# A nanobody against a Sel1 repeat protein from Gigaspora margarita

The binder covers a largely helical surface of a Sel1 repeat domain-containing protein from Gigaspora margarita. The patch mixes acidic side chains with a lysine, methionines and aromatic rings, and loops run alongside it. All structures and binding effects here are computed estimates that await experimental confirmation.

Target sequence: MGNDAGTFNVGLCYKLGTGVEKDEKKAFEYYKKSAEMGVADGMYYVGEFYRLGIVVEKNIDIAFEWYPLLNHILVIEQNMNFFNGYHMINLKILKR

Starting nanobody: EVQLVESGGGLVQPGGSLRLSCAASGRTISTYLVGWFRQAPGQEREFVALIFARTGSTDYSDSAKGRFTISRDNAKNTVYLQMNSLKPEDTGVYFCAANERGSGGYAYWGQGTQVTVSS

The two are predicted to dock like this:
Amino acid sequence: MGNDAGTFNVGLCYKLGTGVEKDEKKAFEYYKKSAEMGVADGMYYVGEFYRLGIVVEKNIDIAFEWYPLLNHILVIEQNMNFFNGYHMINLKILKR
Amino acid sequence: EVQLVESGGGLVQPGGSLRLSCAASGRTISTYLVGWFRQAPGQEREFVALIFARTGSTDYSDSAKGRFTISRDNAKNTVYLQMNSLKPEDTGVYFCAANERGSGGYAYWGQGTQVTVSS
């Protein structure tokens, strides 16, 4: 594992297919290892895989566990897309 | 702000068991991600297990899965690591650490407790 930031970057390579064939399962494995070490980018992408059900069963509660605190608002915004149009009005109010 | 103190380490024979404690003070751990790490001489610190203290959800390294169990008692502000079927390669200093979830790593670390597995 060596470098924690390096572990995240390997995950990104598998996600994008940079130097390797794209492999979302391997991307998740490396993101997960970086997240376990507390790397915020890794935690964010582990949360996204759970939010979207990529490689793992979709689970919004687990996604919230993994998200860095700063990204918590973004997860609420994306989940609110299931509630018709009120989501975007609330975000515009918060940005003010 | 949170202080972490590990205890429960010691000398044990292969196949034996130990239970480590991570007692927290200064703040409640209920909103923290708490992890156990270990470090053998001359090696990098290695992830062992973590628990989300609010919900009790856990995650384990491959080497810990099936042998170690992380748990918490929020009323005692303490996290535990039950280690069973211990092997010589489990030898090292065990640290607990706390992450405020999204602050960019584990900001709070204990001093460590020594675990030695030898025949």
């Amino acid at each position: 594992m060596g470098n924690d930031a390096g572990t995240f970057n390997v995950g990104l390579c598998y996600k994008l297919g940079t130097g390797v064939e794209k492999d979302e399962k391997k991307a998740f494995e490396y993101y997960k290892k970086s997240a376990e070490m507390g790397v915020a980018d890794g935690m964010y992408y582990v949360g996204e895989f759970y939010r979207l059900g990529i490689v793992v069963e979709k689970n919004i509660d687990i996604a919230f566990e993994w998200y860095p605190l700063l990204n918590h608002i973004l997860v609420i915004e994306q989940n609110m897309n299931f509630f018709n149009g009120y989501h975007m009005i609330n975000l515009k109010i918060l940005k003010r | 702000e949170v202080q972490l103190v590990e205890s429960g380490g010691g000398l044990v024979q292969p196949g034996g068991s130990l239970r480590l404690s991570c007692a927290a003070s200064g703040r409640t751990i209920s909103t923290y991600l708490v992890g156990w790490f270990r470090q053998a001489p001359g090696q990098e610190r290695e992830f062992v297990a973590l628990i989300f203290a609010r919900t009790g959800s856990t995650d384990y390294s491959d080497s810990a899965k099936g042998r170690f169990t992380i748990s918490r008692d929020n009323a005692k502000n303490t996290v535990y690591l039950q280690m069973n079927s211990l092997k010589p390669e489990d030898t090292g200093v065990y640290f607990c650490a706390a992450n405020e979830r999204g602050s960019g790593g584990y900001a709070y670390w204990g001093q460590g407790t020594q675990v030695t597995v030898s025949s």

Numbering runs sequentially along each chain, without an antibody scheme. At the start, the binder's CDR2 loop lies against target Lys32, Glu36, Glu65 and Trp66. CDR3 reaches target Glu36 to Gly38, Phe64 and Leu69, while framework Phe37 and Phe47 rest on target Met37 and Glu36, respectively. Each mutant is made from, and compared with, the best design so far, called the parent.

## CDR3 and the target backbone around Gly38

The first mutant changes binder tyrosine 32 to phenylalanine in CDR1 and serine 103 to glutamate in CDR3. Neither original residue keeps a steady hold on the target. The mutant behaves as a severely compromised binder in the prediction. It has no reliable placement, and the parent's contacts do not explain the loss.

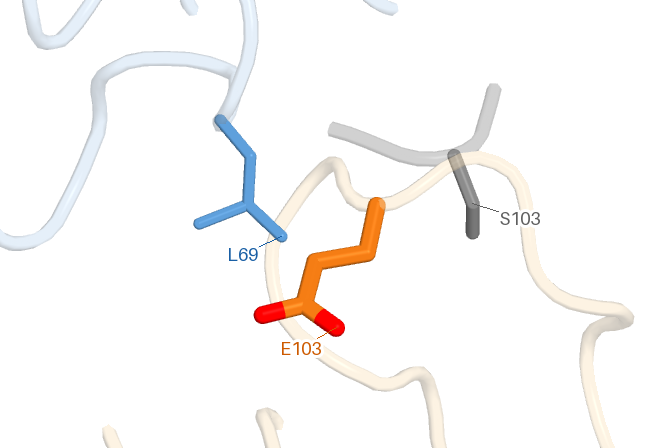
Serine 103 to glutamate is overlaid on the parent's pose near target Leu69, with the old side chain gray, the new one orange and target residues blue. The close-ups each come from a single predicted structure, whose polar contacts are dashed; the description keeps to bonds found in a majority of the models.

Binder arginine 54 goes to asparagine and tyrosine 106 to aspartate. Arg54 grazes target Glu65, while Tyr106 hydrogen-bonds to the target's Glu36 backbone and lies against Met37 and Gly38. Predicted affinity stands far below the parent's. The new contacts are uncertain, but replacing a broad ring with a short acid near target Glu36 may cost packing and add repulsion.

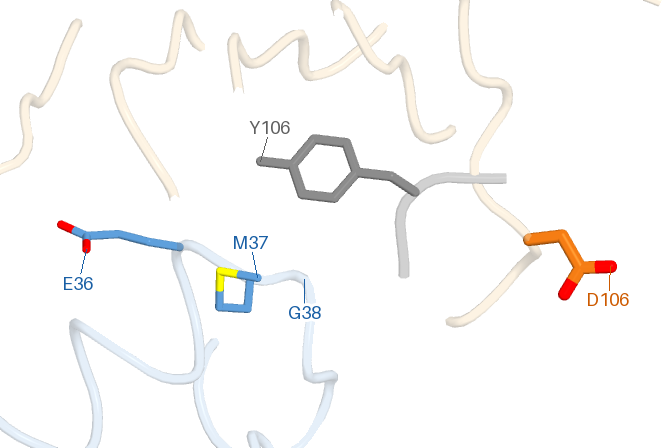
Tyrosine 106 to aspartate is overlaid on the parent's pose beside target Glu36, Met37 and Gly38.

In CDR3, glycine 105 to threonine accompanies tyrosine 106 to threonine. Gly105 shares a backbone hydrogen bond with target Gly38, next to the patch Tyr106 covers. The computed affinity points sharply down. No dependable complex emerges. Losing the ring is again a plausible cause, though the glycine mutation could contribute.

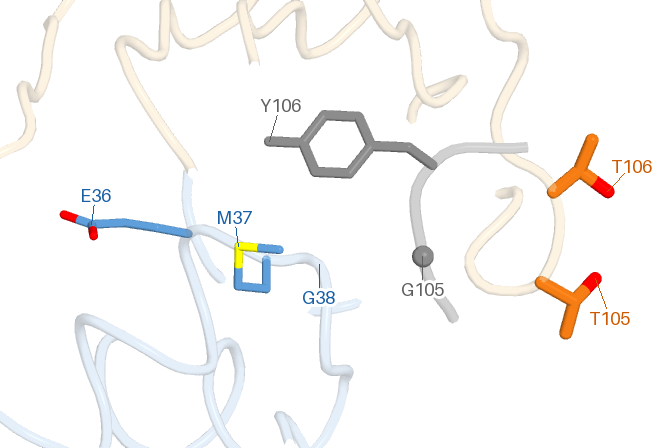
Glycine 105 and tyrosine 106, each changed to threonine, are overlaid on the parent's pose by target Glu36, Met37 and Gly38.

Next come binder phenylalanine 52 to tyrosine and glycine 105 to tryptophan. Phe52, in CDR2, rests against target Glu65 and Trp66, and Gly105 bonds to target Gly38. Together the changes greatly decrease modelled affinity. The binding geometry is unresolved, so the effect of the added hydroxyl cannot be separated from that of the large indole.

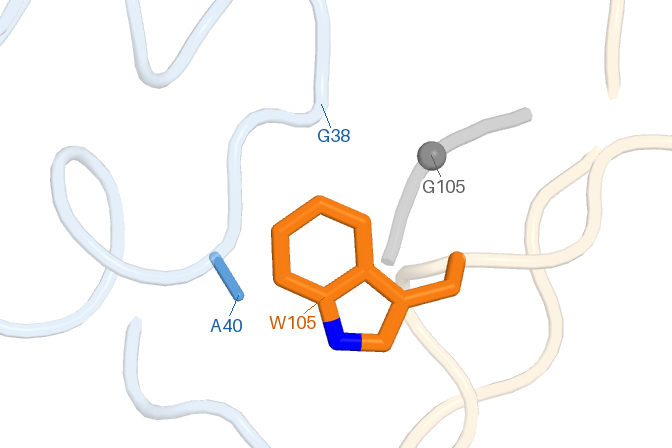
Glycine 105 to tryptophan is overlaid on the parent's pose near target Gly38 and Ala40.

## The surface around target Glu65

Binder leucine 33 goes to histidine and threonine 55 to serine. Leu33, in CDR1, brushes target Met43; Thr55, in CDR2, touches and hydrogen-bonds to target Glu65. This mutant is predicted to behave as a much weaker binder. Its position on the target is uncertain. Serine keeps a hydroxyl, so a polar histidine beside methionine seems the likelier problem.

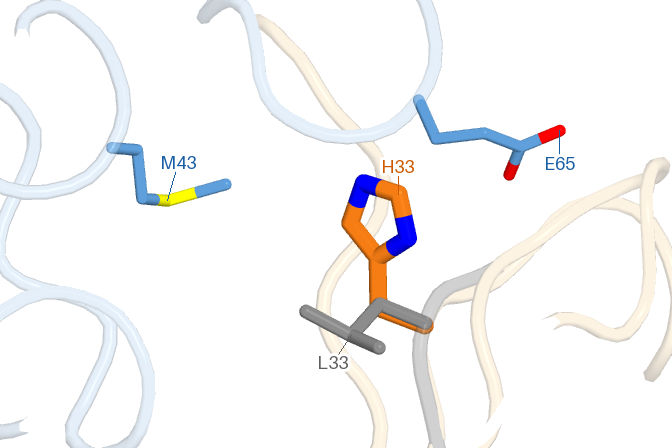
Leucine 33 to histidine is overlaid on the parent's pose with target Met43 and Glu65.

Binder phenylalanine 52 to tyrosine now pairs with arginine 101 to tyrosine. Phe52 meets target Glu65 and Trp66, while Arg101, in CDR3, hydrogen-bonds to the target backbone at Phe64 and Leu69 and leans on Leu69. Expected affinity falls far below the parent's. No trustworthy arrangement results. A rigid ring may be unable to reproduce arginine's reach, although the Phe52 mutation is also suspect.

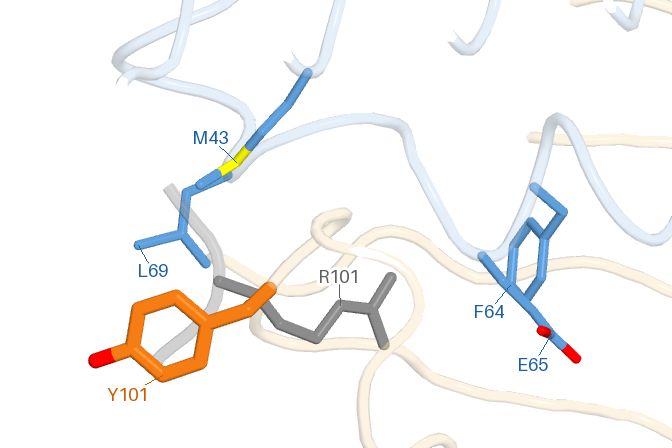
Arginine 101 to tyrosine is shown with target Met43, Phe64, Glu65 and Leu69.

Within CDR2, arginine 54 goes to isoleucine and threonine 55 to glycine. Both face target Glu65, the arginine loosely and the threonine through a hydrogen bond. The affinity prediction drops steeply. The mutant cannot be placed with confidence, possibly because it removes both a positive charge and a hydroxyl from beside the carboxylate.

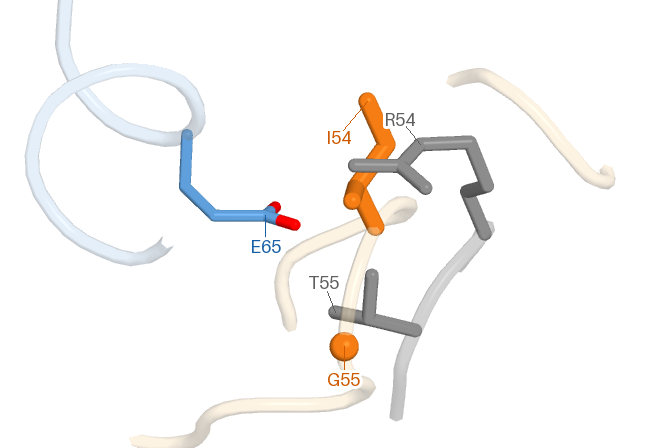
Arginine 54 to isoleucine and threonine 55 to glycine are overlaid on the parent's pose at target Glu65.

Binder tyrosine 32 to phenylalanine is combined with serine 57 to arginine in CDR2. Neither old residue has a lasting target contact. The pair increases predicted affinity, and this mutant becomes the parent. Phe32 still makes no steady contact, but Arg57 lies against target Ile62 and forms a salt bridge with target Glu65. Arginine's hydrocarbon stem and charged tip suit these neighbours and may explain the gain, though neither mutation is tested alone.

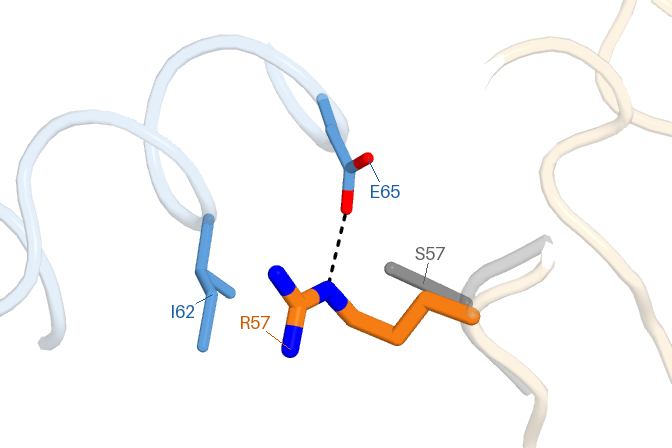
Serine 57 to arginine is shown with target Ile62 and Glu65.

## The glycine-rich stretch of CDR3

Binder arginine 101 goes to phenylalanine and glycine 104 to isoleucine. In this parent, Arg101 shares a backbone hydrogen bond with target Leu69, and Gly104 skims target Gly38 and Ala40. The modelled mutant behaves as a badly weakened binder. Its contacts are unreliable, but two bulky hydrophobic residues could alter the loop's shape.

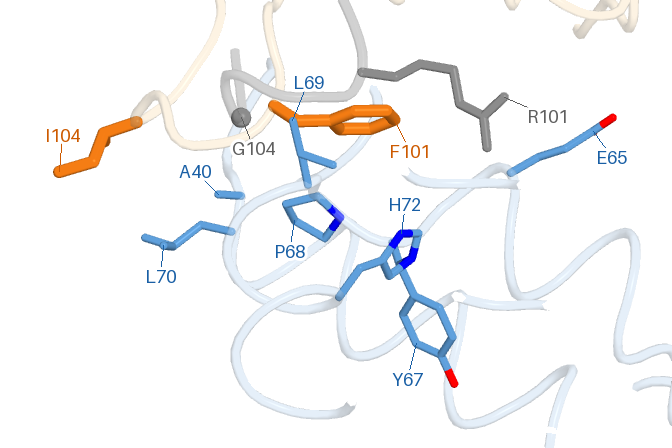
Arginine 101 to phenylalanine and glycine 104 to isoleucine appear among target residues including Ala40, Glu65 and Leu69.

Binder arginine 57 to serine comes with glycine 104 to proline. Arg57 engages target Ile62 and Glu65, and Gly104 sits lightly by target Gly38 and Ala40. Computed affinity stands far beneath the parent's. No clear binding mode appears. Serine cannot form the salt bridge and proline restricts the backbone, so either could be responsible.

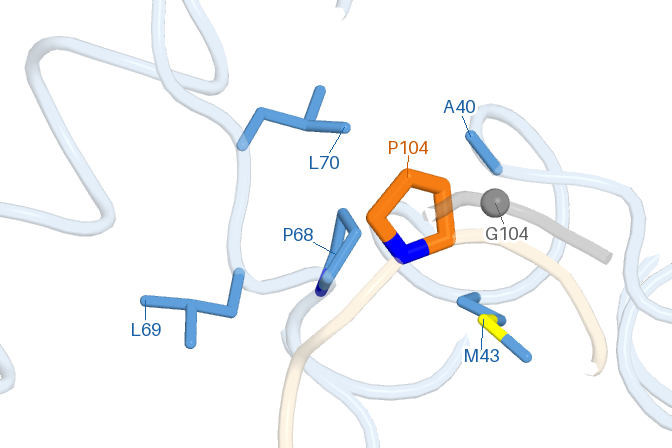
Glycine 104 to proline is shown near target Ala40, Met43, Pro68 and Leu69.

Binder glycine 104 goes to aspartate and glycine 105 to tyrosine. Both glycines only graze target Gly38 in this parent, with Gly104 also near target Ala40. The affinity prediction is about flat, and the parent stays. Asp104 touches target Ala40 and hydrogen-bonds to its backbone, while Tyr105 makes a backbone hydrogen bond with target Gly38 and rests on target Val39. Larger residues can evidently fit, though the cost of shedding water may offset their contacts.

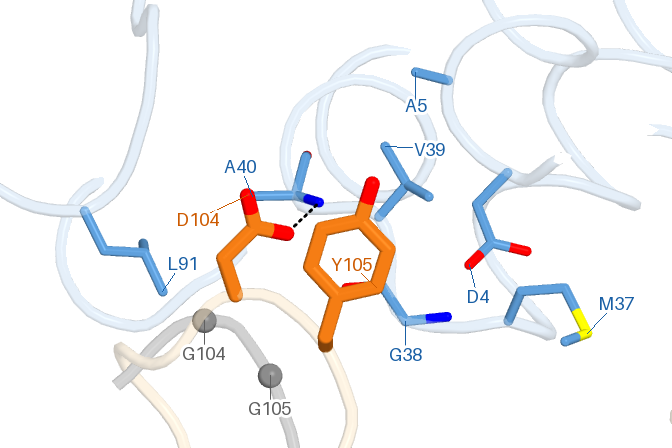
Glycine 104 to aspartate and glycine 105 to tyrosine appear with target residues including Gly38, Val39 and Ala40.

Binder leucine 33 to phenylalanine joins glycine 104 to alanine. Leu33 has marginal contact with target Met43, as Gly104 does with target Gly38 and Ala40. The changes leave predicted affinity essentially unaltered and are not kept. Phe33 now sits against target Met43 and Ala104 against target Ala40, suggesting that extra nonpolar contact here is tolerated without adding much.

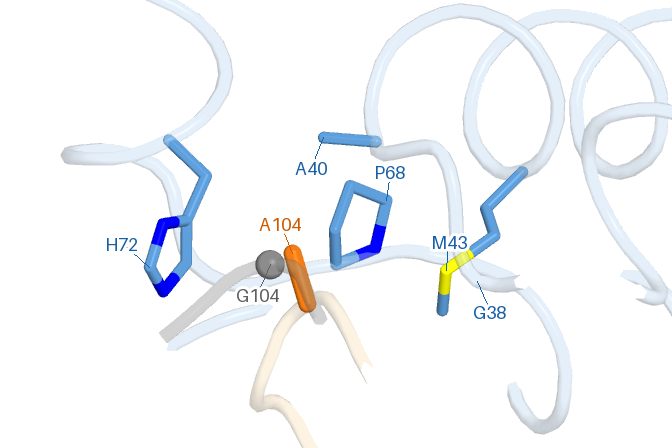
Glycine 104 to alanine is shown near target Gly38, Ala40 and Met43.

## CDR2, CDR3 and the target's charged helices

Binder phenylalanine 52 goes to tyrosine and serine 103 to isoleucine. Phe52 lies on target Glu65 and Trp66, and Ser103 just reaches target Leu69. The mutant is expected to behave as a far poorer binder. Its placement is doubtful. A hydroxyl on the ring may be hard to accommodate, though the isoleucine could also disturb CDR3.

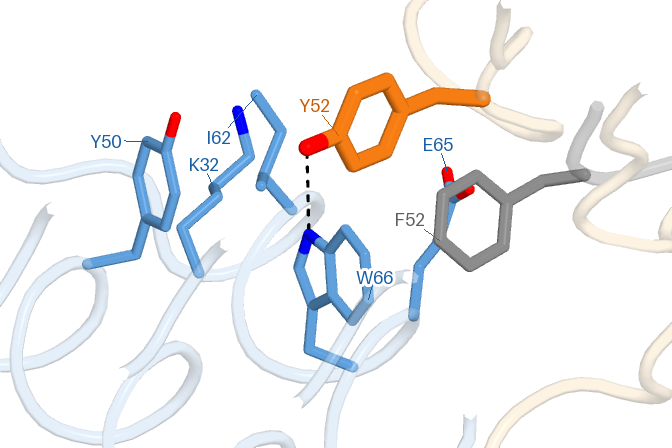
Phenylalanine 52 to tyrosine is shown with target Lys32, Tyr50, Ile62, Glu65 and Trp66.

In CDR2, phenylalanine 52 to tyrosine is paired with arginine 57 to serine. Between them, the old residues cover target Ile62, Glu65 and Trp66. Modelled affinity lies far below the parent's. No convincing complex forms, perhaps because both mutations disturb contacts on the same helix.

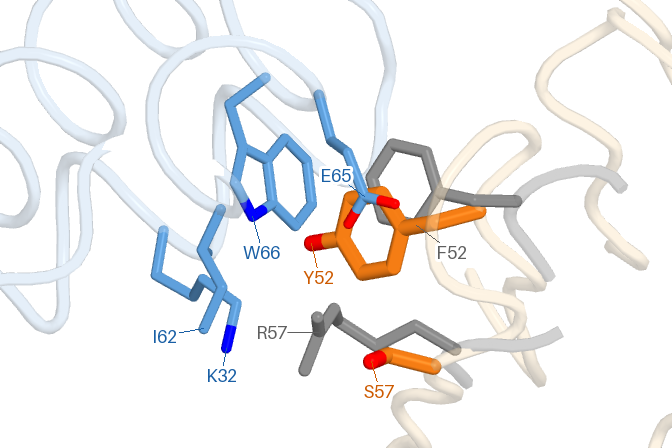
Phenylalanine 52 to tyrosine and arginine 57 to serine are overlaid on the parent's pose by target Ile62, Glu65 and Trp66.

Binder aspartate 59 goes to asparagine in CDR2 and asparagine 99 to glutamine in CDR3. Asp59 forms a salt bridge with target Lys32 but sits close to the similarly charged target Glu36; Asn99 brushes target Met43. The computed affinity moves up, and both mutations enter the parent. Asn59 hydrogen-bonds to target Glu36, while Gln99 only skims target Gly38 and Met43. Turning repulsion into a hydrogen bond plausibly outweighs the lost salt bridge, although Gln99 may share the credit.

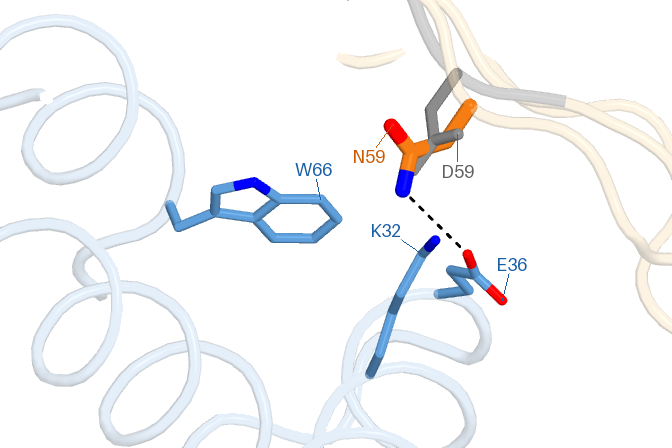
Aspartate 59 to asparagine is shown with target Lys32, Glu36 and Trp66.

Binder threonine 55 to serine comes with glycine 102 to serine in CDR3. Thr55 touches and hydrogen-bonds to target Glu65, and Gly102 shares a backbone hydrogen bond with target Leu69. These changes increase predicted affinity and are carried forward. Ser55 keeps its hydrogen bond, whereas Ser102 merely grazes target Leu69 and Asn71. Elsewhere, binder Leu50 trades contact with target Glu36 for Trp66, Asn59 gains a hydrogen bond to target Lys32, and Gln99 settles against target Met43. The gain may reflect this wider adjustment, since the mutated residues' own contacts do not explain it.

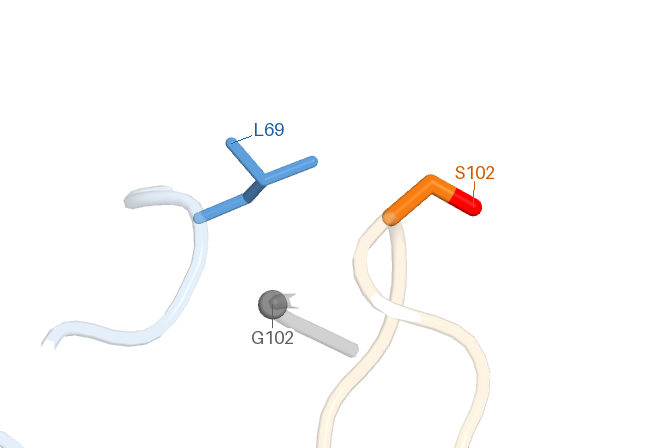
Glycine 102 to serine is shown near target Leu69, with the old binder overlaid on the new pose.

Binder arginine 57 goes to serine and asparagine 59 to aspartate. Arg57 lies along target Ile62 and forms a salt bridge with target Glu65, while Asn59 hydrogen-bonds to target Lys32 and Glu36. The affinity prediction turns sharply down. The new contacts cannot be trusted, but removing a positive charge and restoring a negative one probably suits this acidic surface poorly.

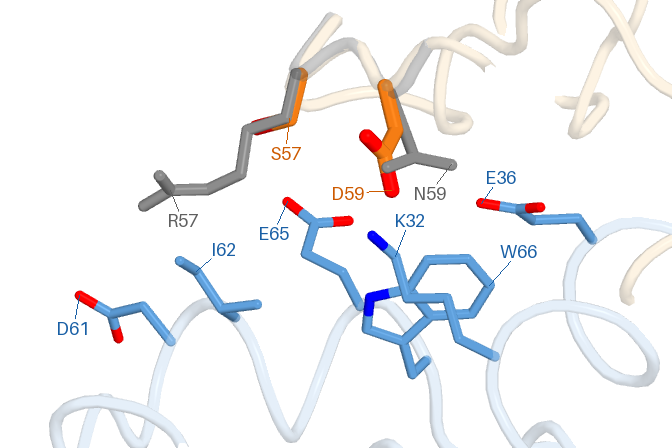
Arginine 57 to serine and asparagine 59 to aspartate are overlaid on the parent's pose by target Lys32, Glu36, Ile62 and Glu65.

## The whole interface

The best design carries tyrosine 32 to phenylalanine, threonine 55 to serine, serine 57 to arginine, aspartate 59 to asparagine, asparagine 99 to glutamine and glycine 102 to serine. It is predicted to bind far better than the start, with moderate confidence in the modelled interface.

Final nanobody: EVQLVESGGGLVQPGGSLRLSCAASGRTISTFLVGWFRQAPGQEREFVALIFARSGRTNYSDSAKGRFTISRDNAKNTVYLQMNSLKPEDTGVYFCAAQERSSGGYAYWGQGTQVTVSS

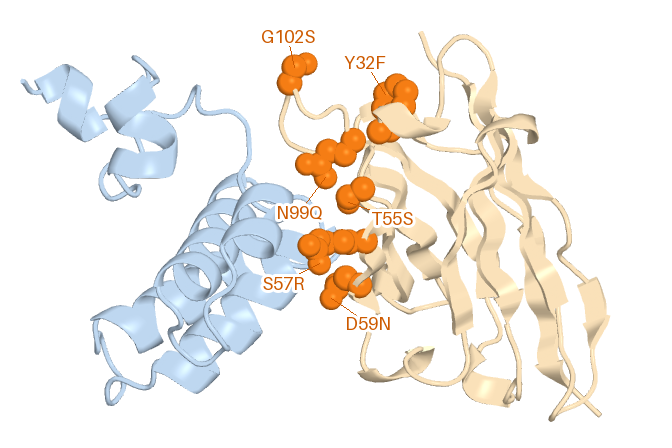
The final complex shows the target in pale blue and the binder in pale orange, with side chains that differ from the start as orange spheres.

The predictions favor a CDR2 that complements the target's acids: arginine at 57 for target Ile62 and Glu65, a small hydroxyl at 55 for target Glu65, and a neutral amide at 59 between target Lys32 and Glu36. Binder Leu50 and Phe52 supply nonpolar cover for target Trp66, while framework Phe37, Phe47 and Glu44 meet target Met37, Glu36 and Gly2, respectively.

In CDR3, they favor hydrogen bonds to the target backbone, from Arg101 to target Phe64 and Glu65, Gly105 to target Gly38, and Tyr106 to target Glu36. The Tyr106 ring also covers target Met37, and Gln99 meets target Met43. Binder positions 33, 104 and 105 accept some larger residues without predicted gain.

They disfavor tyrosine at binder position 52, serine in place of Arg57, aromatic rings at 101, and short side chains at 106. Because every mutant carries two mutations, these preferences remain inferences from paired changes.